The target is Immunity protein 50 from Actinomycetes.

Target sequence: MTKNYPEFPDLTDVYLEDSYVLGISETPGTVVFSLDLVLTPGHPRYQTPPPDEQYCYAKAELVFAEVTGVRWPRRSDLTFTDATGEVDLGNIDTMVYRNDHYELTGDWGEVHIYTTQPPRLTFG

Starting minibinder sequence: NPLTEQEQAILRQLEKAVERVEELPDILRLFRKLIRARAQGDQRAQRHVLARVRDPEVRALFEEYLR

Co-folded model of the target and the binder:
């Protein structure tokens, strides 16, 4: 069973591929991606983007709960700092659910997050 | 959409500037992101792409495109 990320209710109206990862933390049973998250127009929190940006961005956490295992086939500690001094780890280039785990990839690496819980977004 | 004459010229210069052929696909992916970001007026995405480029010659070509 494979699910693409928009099939999850919390992620239906977002666009992860152009969202920026600001941090990744692991605590027992939980993995959290701190994001500057692209919202699409159908999202309840959507606002018209500034003139010099294509997207509406919102600070959010992507939370994986009741995690029974985490694997990192590859991981990079590189960070990116743009000309204005803003720092990010890159985007979430892919995210899929395969049977019993999520597989996420980006410039920060590839992580497999084992849980049966759907991902949740919290907004800050 | 097809690349503009400017984009084709920059692409050819990128192919010459990249020393290692195995690095070229990643550079071309970044250039495609840059083309999209410029077309959409997305200055944040432009800055993000530039931050990913380590080679000064490649960065100069990307900056020339954005000018």
């Amino acid at each position: 069973m494979t699910k693409n990320y928009p099939e999850f209710p919390d992620l239906t109206d977002v666009y992860l591929e152009d969202s920026y990862v600001l941090g990744i933390s692991e605590t027992p049973g939980t993995v959290v991606f701190s994001l500057d998250l692209v919202l699409t127009p159908g999202h309840p929190r959507y606002q018209t983007p500034p003139p010099d940006e294509q997207y509406c961005y919102a600070k959010a956490e992507l939370v994986f709960a009741e995690v029974t295992g985490v694997r990192w086939p590859r991981r990079s500690d590189l960070t990116f700092t743009d000309a204005t001094g803003e720092v990010d780890l890159g985007n979430i280039d892919t995210m899929v659910y395969r049977n019993d785990h999520y597989e996420l990839t980006g410039d920060w690496g590839e992580v497999h997050i084992y849980t049966t819980q759907p991902p949740r977004l919290t907004f800050g | 959409n097809p690349l503009t004459e400017q984009e084709q010229a920059i692409l050819r210069q990128l192919e010459k500037a990249v020393e290692r052929v195995e690095e070229l696909p990643d550079i071309l992916r970044l250039f495609r992101k840059l083309i999209r970001a410029r077309a959409q007026g997305d200055q944040r995405a432009q800055r993000h792409v530039l931050a990913r480029v380590r080679d000064p010659e490649v960065r100069a070509l990307f900056e020339e495109y954005l000018r």

All structures and outcomes here are computed predictions, and none has been measured in an experiment.

## Candidate 1: K33R+R44Y

Binder K33, in helix 2, only grazes target N91 and D93. Binder R44, in helix 3, lies against target Y20, E53 and Y57 and forms salt bridges with D36 and E86. The candidate badly underperforms the starting design in silico, so that design remains the reference. No reliable pose emerges, plausibly because tyrosine cannot replace arginine's charge pairing.

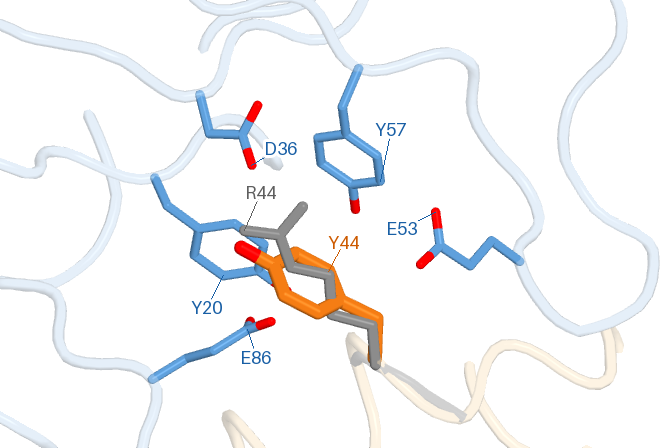
R44Y overlaid on the reference pose near target D36 and E86, with the old side chain gray, the new one orange and target residues blue. These views use one predicted model apiece and draw its polar contacts as dashes; the text goes by what most predictions agree on, which may be fewer bonds.

## Candidate 2: H48T+R52Y

In binder helix 3, H48 rests on target Y20 and hydrogen-bonds to D88, while binder R52 contacts target F80 and pairs with D107. The changes are predicted to impair binding severely. The new contacts are uncertain, but threonine may be too short to reach D88, and tyrosine offers D107 no positive charge.

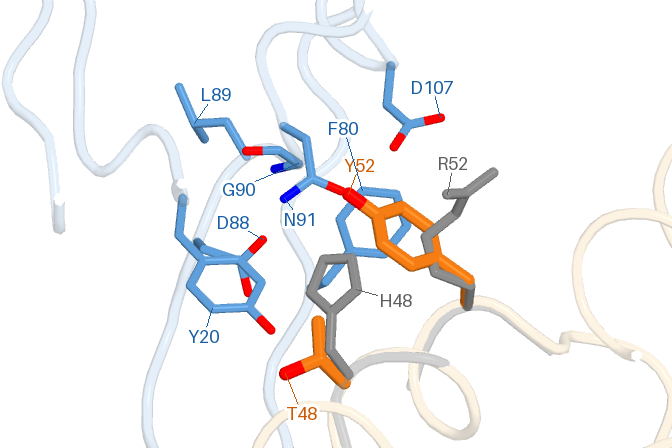
H48T+R52Y overlaid on the reference pose, with target Y20, F80, D88 and D107.

## Candidate 3: R44K+H48E

Binder R44 pairs with target D36 and E86, and binder H48 hydrogen-bonds to target D88. In silico, this candidate underperforms by a wide margin and has no dependable placement. Glutamate probably repels D88, so the result cannot show whether lysine alone would serve at position 44.

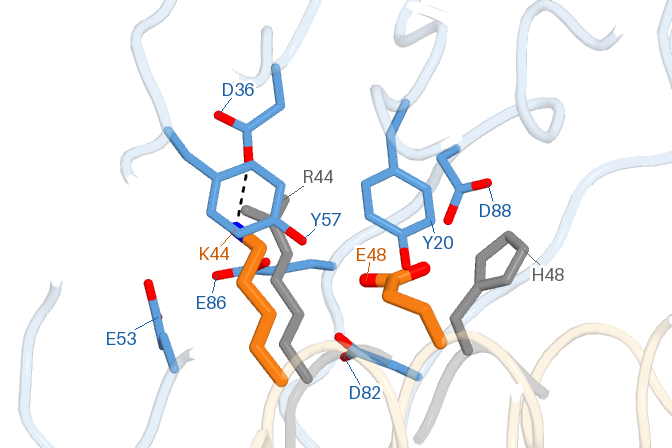
R44K+H48E with target Y20, D36, E86 and D88.

## Candidate 4: Q40Y+D42N

Binder Q40, in helix 2, and D42, in the following loop, both lean against target Q54. The candidate underperforms the reference in silico, though less severely than the earlier ones. Its pose is unresolved, leaving it unclear whether the bulky ring or the lost charge is responsible.

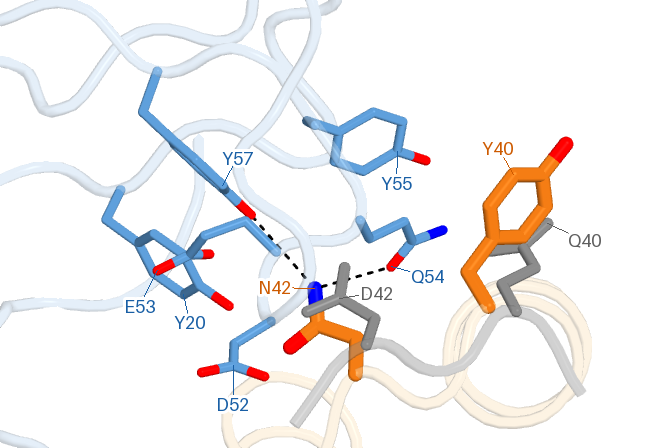
Q40Y+D42N with target E53, Q54 and Y55.

## Candidate 5: Q40L+R44P

Binder Q40 touches target Q54, and binder R44 bridges to target D36 and E86. Predicted binding is greatly impaired, with no trustworthy pose. Proline removes the charge and lacks the backbone NH used in helical hydrogen bonds, making it the likelier cause, although leucine may contribute.

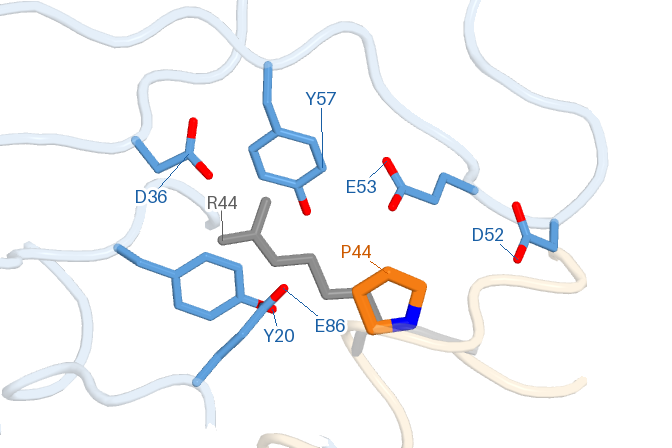
R44P superimposed on the reference pose, with target D36, E53, Y57 and E86.

## Candidate 6: D42E+R44P

Binder D42, beside target Q54, gains a carbon, while binder R44, the partner of target D36 and E86, again becomes proline. The pair strongly underperforms in silico. No clear interface is modelled. A similar loss with different companion changes points toward R44P, without isolating it.

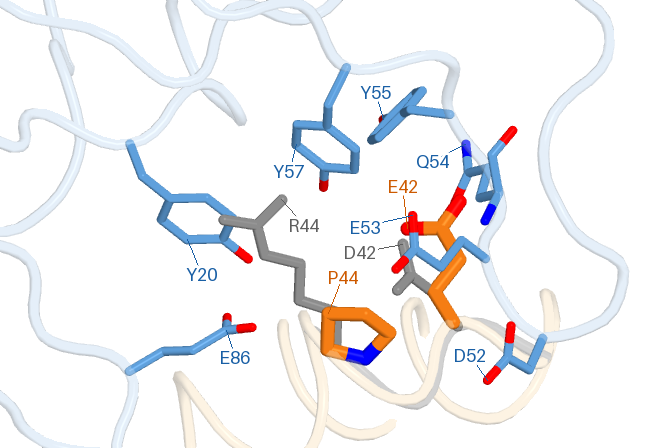
D42E+R44P overlaid on the reference pose, with target E53, Q54, Y57 and E86.

## Candidate 7: A45T+R52V

Binder A45, in helix 3, brushes target Y20, and binder R52 spans target F80 and D107. These changes are predicted to impair binding sharply. The pose is uncertain. Valine cannot form the D107 salt bridge, and both new residues are beta-branched, which may also weaken the helix.

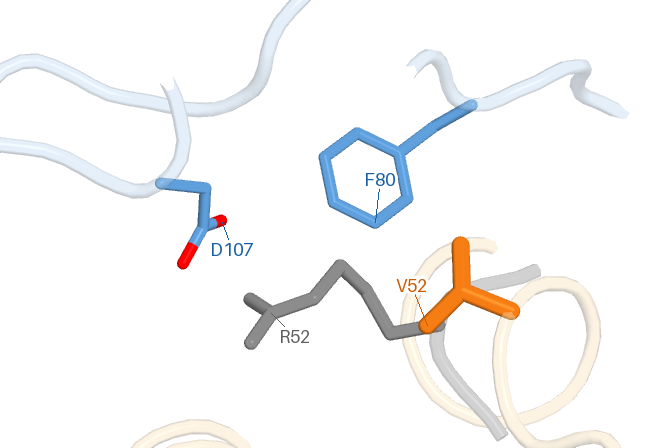
R52V with target F80 and D107.

## Candidate 8: R36Y+H48Y

Binder R36, in helix 2, has only marginal contact with target Y15, whereas binder H48 engages target Y20 and D88. The candidate underperforms heavily in silico and cannot be placed reliably. Tyrosine may be too bulky at position 48, and losing an arginine may reduce attraction to this acidic site.

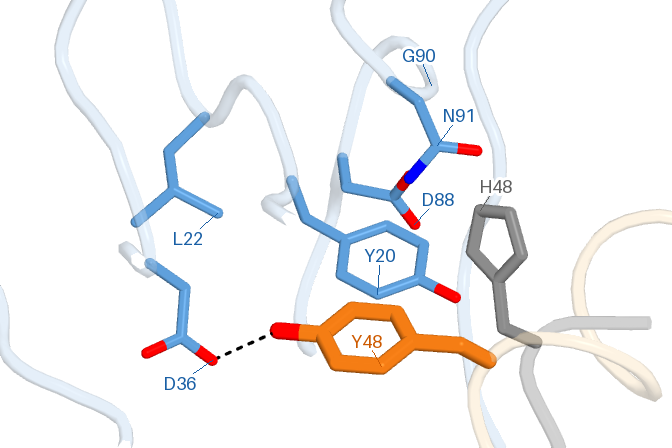
H48Y with target Y20, D36, D88 and N91.

## Candidate 9: R36M+R47F

Binder R36 skims target Y15. Binder R47, in helix 3, lies along target D82 and T84 and forms a salt bridge with D82. The prediction is a large impairment of binding, with no settled pose. Phenylalanine is probably a poor match for a patch made of a carboxylate and a threonine, though R36M may share the blame.

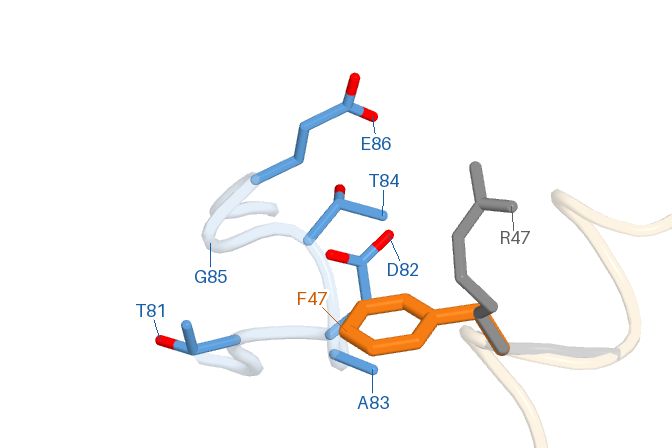
R47F superimposed on the reference pose, with target D82, T84 and E86.

## Candidate 10: Q43K+R52K

Binder Q43, at the start of helix 3, touches target D52 and shares a backbone-to-backbone hydrogen bond with it. Binder R52 contacts target F80 and pairs with D107. This candidate outperforms the reference in silico, and both changes carry forward into the new reference.

Binder K43 keeps the same contacts, as expected for a bond made by the backbone. Binder K52 retains target F80 and the D107 salt bridge and adds a hydrogen bond to target N91. That bond may explain the gain, but so may the added positive charge at position 43.

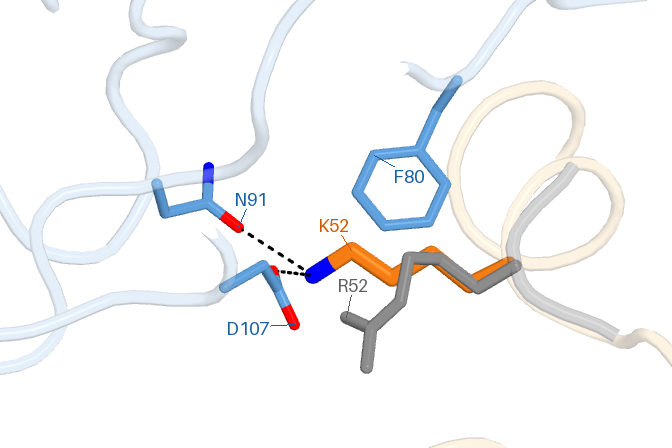
R52K with target F80, N91 and D107.

## Candidate 11: R44M+R47M

In the new reference, binder R44 pairs with target D36 and lies against Y20, E53 and Y57, while binder R47 pairs with target D82. The methionines are predicted to impair binding greatly, and no credible pose results. They keep long, flexible chains without the charge, suggesting that nonpolar contact is insufficient at one or both positions.

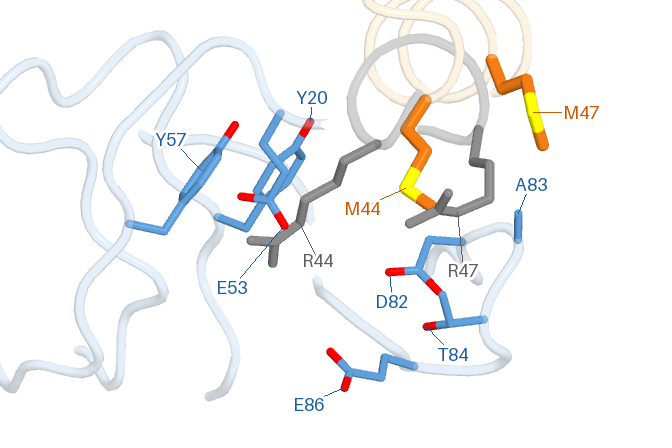
R44M+R47M with target Y20, E53, Y57, D82 and T84.

## Candidate 12: Q40R+G41L

Binder Q40 rests against target Q54, and binder loop residue G41 lightly touches target P51, D52 and E53. In silico, the candidate markedly underperforms. Its contacts cannot be assigned. The turn between helices may need glycine's backbone freedom, and added positive charge evidently does not guarantee a predicted gain.

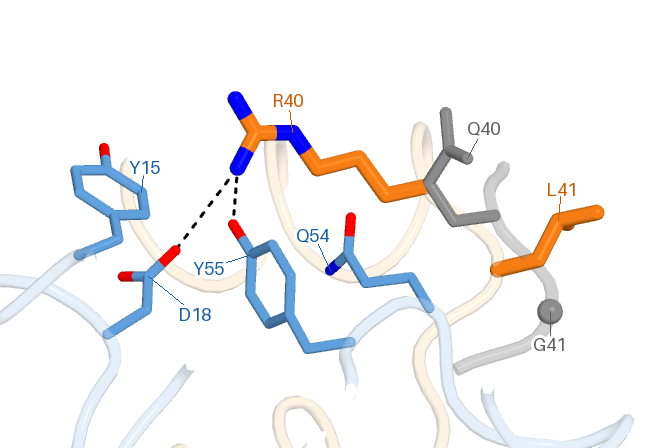
Q40R+G41L with target Y15, D18, Q54 and Y55.

## Candidate 13: D42M+H48E

Binder D42 now contacts target E53 and Q54 and hydrogen-bonds to the Q54 backbone. Binder H48 still meets target Y20 and D88. Modelled binding is severely impaired, and the pose is undetermined. Methionine likely gives up the loop's hydrogen bond, while glutamate would again put a negative charge near D88.

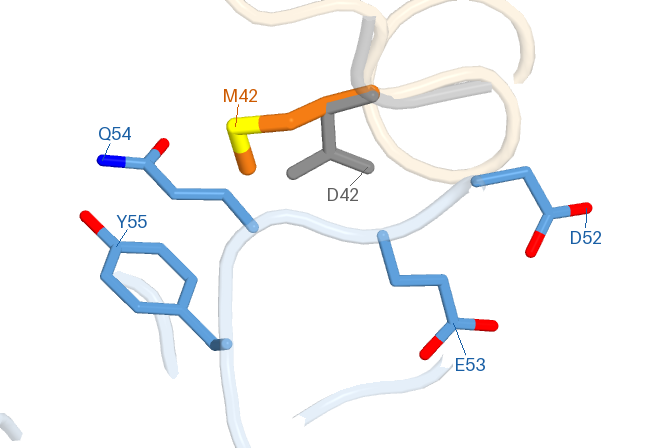
D42M overlaid on the reference pose, with target D52, E53, Q54 and Y55.

## Candidate 14: R47V+K52V

Binder R47 pairs with target D82, and binder K52 reaches target F80, N91 and D107. With valine at both positions, the candidate underperforms drastically in silico. No firm placement is found. Short, neutral side chains would forfeit the salt bridges, and their branching may destabilize helix 3.

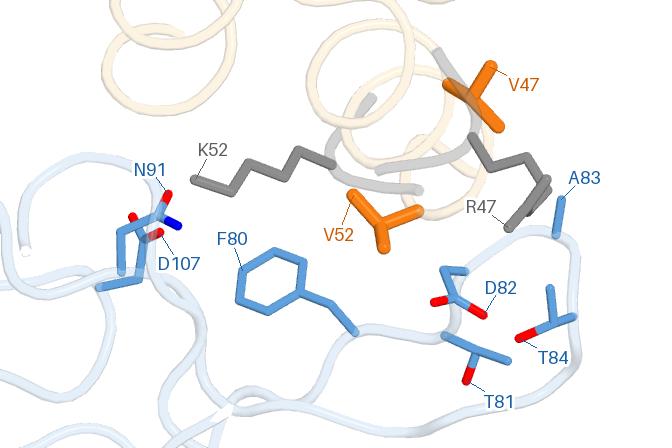
R47V+K52V with target F80, D82, T84, N91 and D107.

## Candidate 15: H48K+V58A

Binder H48 sits against target Y20 and hydrogen-bonds to D88, while binder V58, in helix 4, has no persistent target contact. The changes are predicted to improve binding greatly, and this candidate, carrying both, becomes the reference.

Binder K48 stays against target Y20, adds contact with D82 and forms salt bridges with D82, E86 and D88. Nearby, binder R44 gains a salt bridge with target E53 and loses its contact with Y20. Binder A58 still makes no steady contact. A flexible, reliably charged lysine probably suits this acidic cluster better than a mostly neutral histidine, although an indirect effect of V58A cannot be excluded.

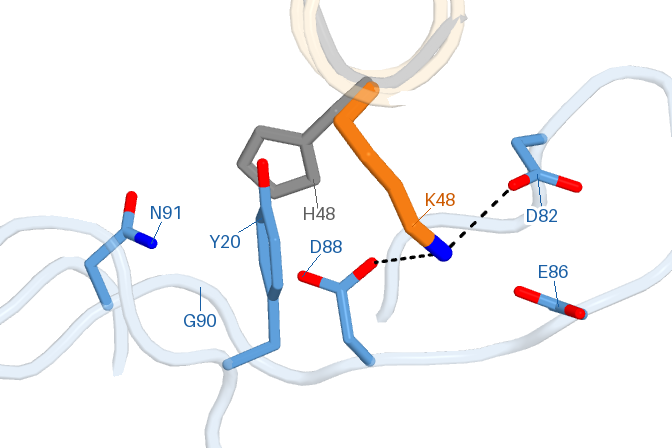
H48K with target Y20, D82, E86 and D88.

## Candidate 16: R47F+R54G

Binder R47 contacts target T84 and pairs with D82, whereas binder loop residue R54 has no lasting target contact. The candidate underperforms the new reference by a large margin in silico, without a reliable pose. A second loss involving R47F supports a role for the D82 salt bridge, though glycine could also loosen the loop.

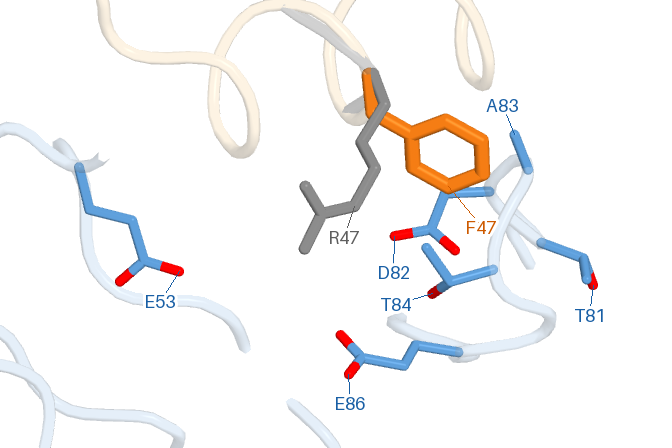
R47F overlaid on the reference pose, with target E53, D82, T84 and E86.

## Candidate 17: D42E+R44Y

Binder D42 hydrogen-bonds to the backbone of target Q54, and binder R44 pairs with target D36 and E53 beside Y57. A steep impairment of binding is predicted. The interface is unresolved, but tyrosine would remove those salt bridges, and the longer glutamate may misplace the loop's hydrogen bond.

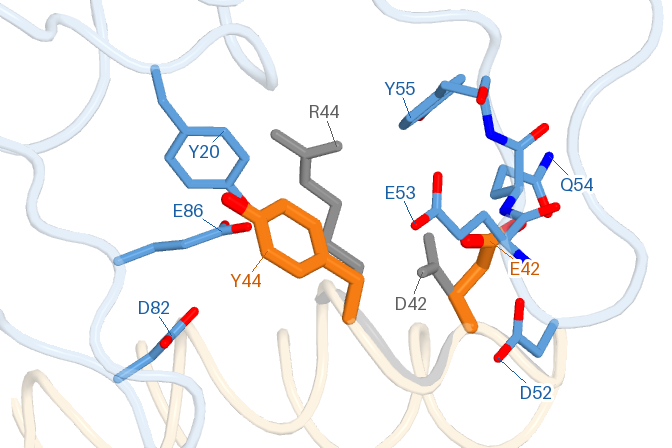
D42E+R44Y superimposed on the reference pose, with target Y20, E53, Q54 and E86.

## Candidate 18: R44H+K48N

Binder R44 bridges to target D36 and E53, and binder K48 to target D82, E86 and D88. This pair strongly underperforms in silico and yields no convincing pose. Both replacements are polar but shorter and largely uncharged, suggesting that polarity alone does not satisfy these acidic patches.

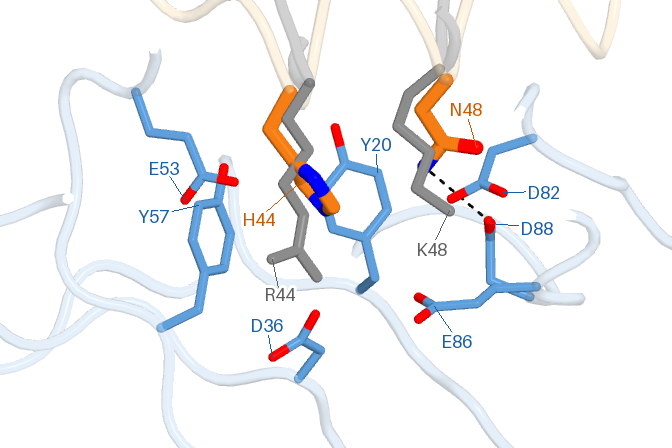
R44H+K48N with target D36, E53, D82, E86 and D88.

## Candidate 19: G41P+K52M

Binder G41 grazes target D52 and E53. Binder K52 rests on target F80, hydrogen-bonds to N91 and pairs with D107. The changes are predicted to impair binding severely, so the reference stands.

Binder P41 makes only light contact with target D52, E53 and Q54. Binder M52 touches target F80 and D107 but has neither the hydrogen bond nor the salt bridge. Elsewhere, binder R29 gains a salt bridge with target D93, and binder R44 loses its bridge to target E53. The lost polar contacts probably outweigh the new one, and proline may also strain the turn.

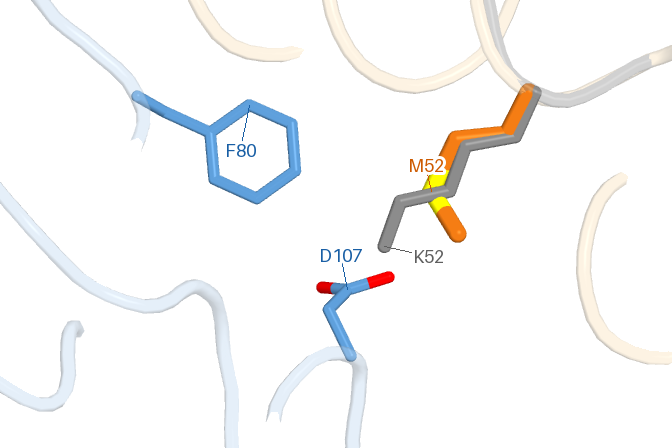
K52M with target F80 and D107, with the reference binder overlaid on the candidate's pose.

## Final design

The best design is candidate 15, which carries Q43K+H48K+R52K+V58A. It far outperforms the starting design in silico, and its interface is predicted with confidence.

Final sequence: NPLTEQEQAILRQLEKAVERVEELPDILRLFRKLIRARAQGDKRAQRKVLAKVRDPEARALFEEYLR

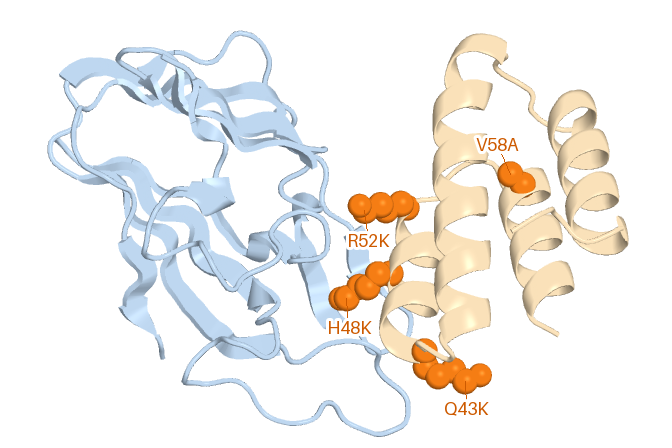
The final complex, with the target pale blue, the binder pale orange and side chains that differ from the start as orange spheres.

## What the predictions favor

The predictions favor a helix that presents long, positively charged side chains to an acidic surface, with their tips meeting carboxylates and their stems available to rest against neighboring residues. Binder helix 3 carries most of this interface. Arginine is favored at binder position 44, facing target D36, E53 and Y57, and at position 47, facing target D82 and T84. Lysine is favored at binder position 48, among target Y20, D82, E86 and D88, and at position 52, beside target F80, N91 and D107.

Around this core, the favored design keeps binder Q40, G41 and D42 as the turn alongside target D52 to Q54. Binder position 43 holds target D52 through its backbone with either glutamine or lysine. Binder K33 adds a hydrogen bond to target N91, and binder A51 touches target D82.

The predictions disfavor aromatic or aliphatic replacements at binder positions 44, 47 and 52, and proline or histidine at 44. They also disfavor glutamate, tyrosine or a small polar residue at 48, and every tested change to the turn. Because all changes come in pairs, these preferences for individual positions remain inferences.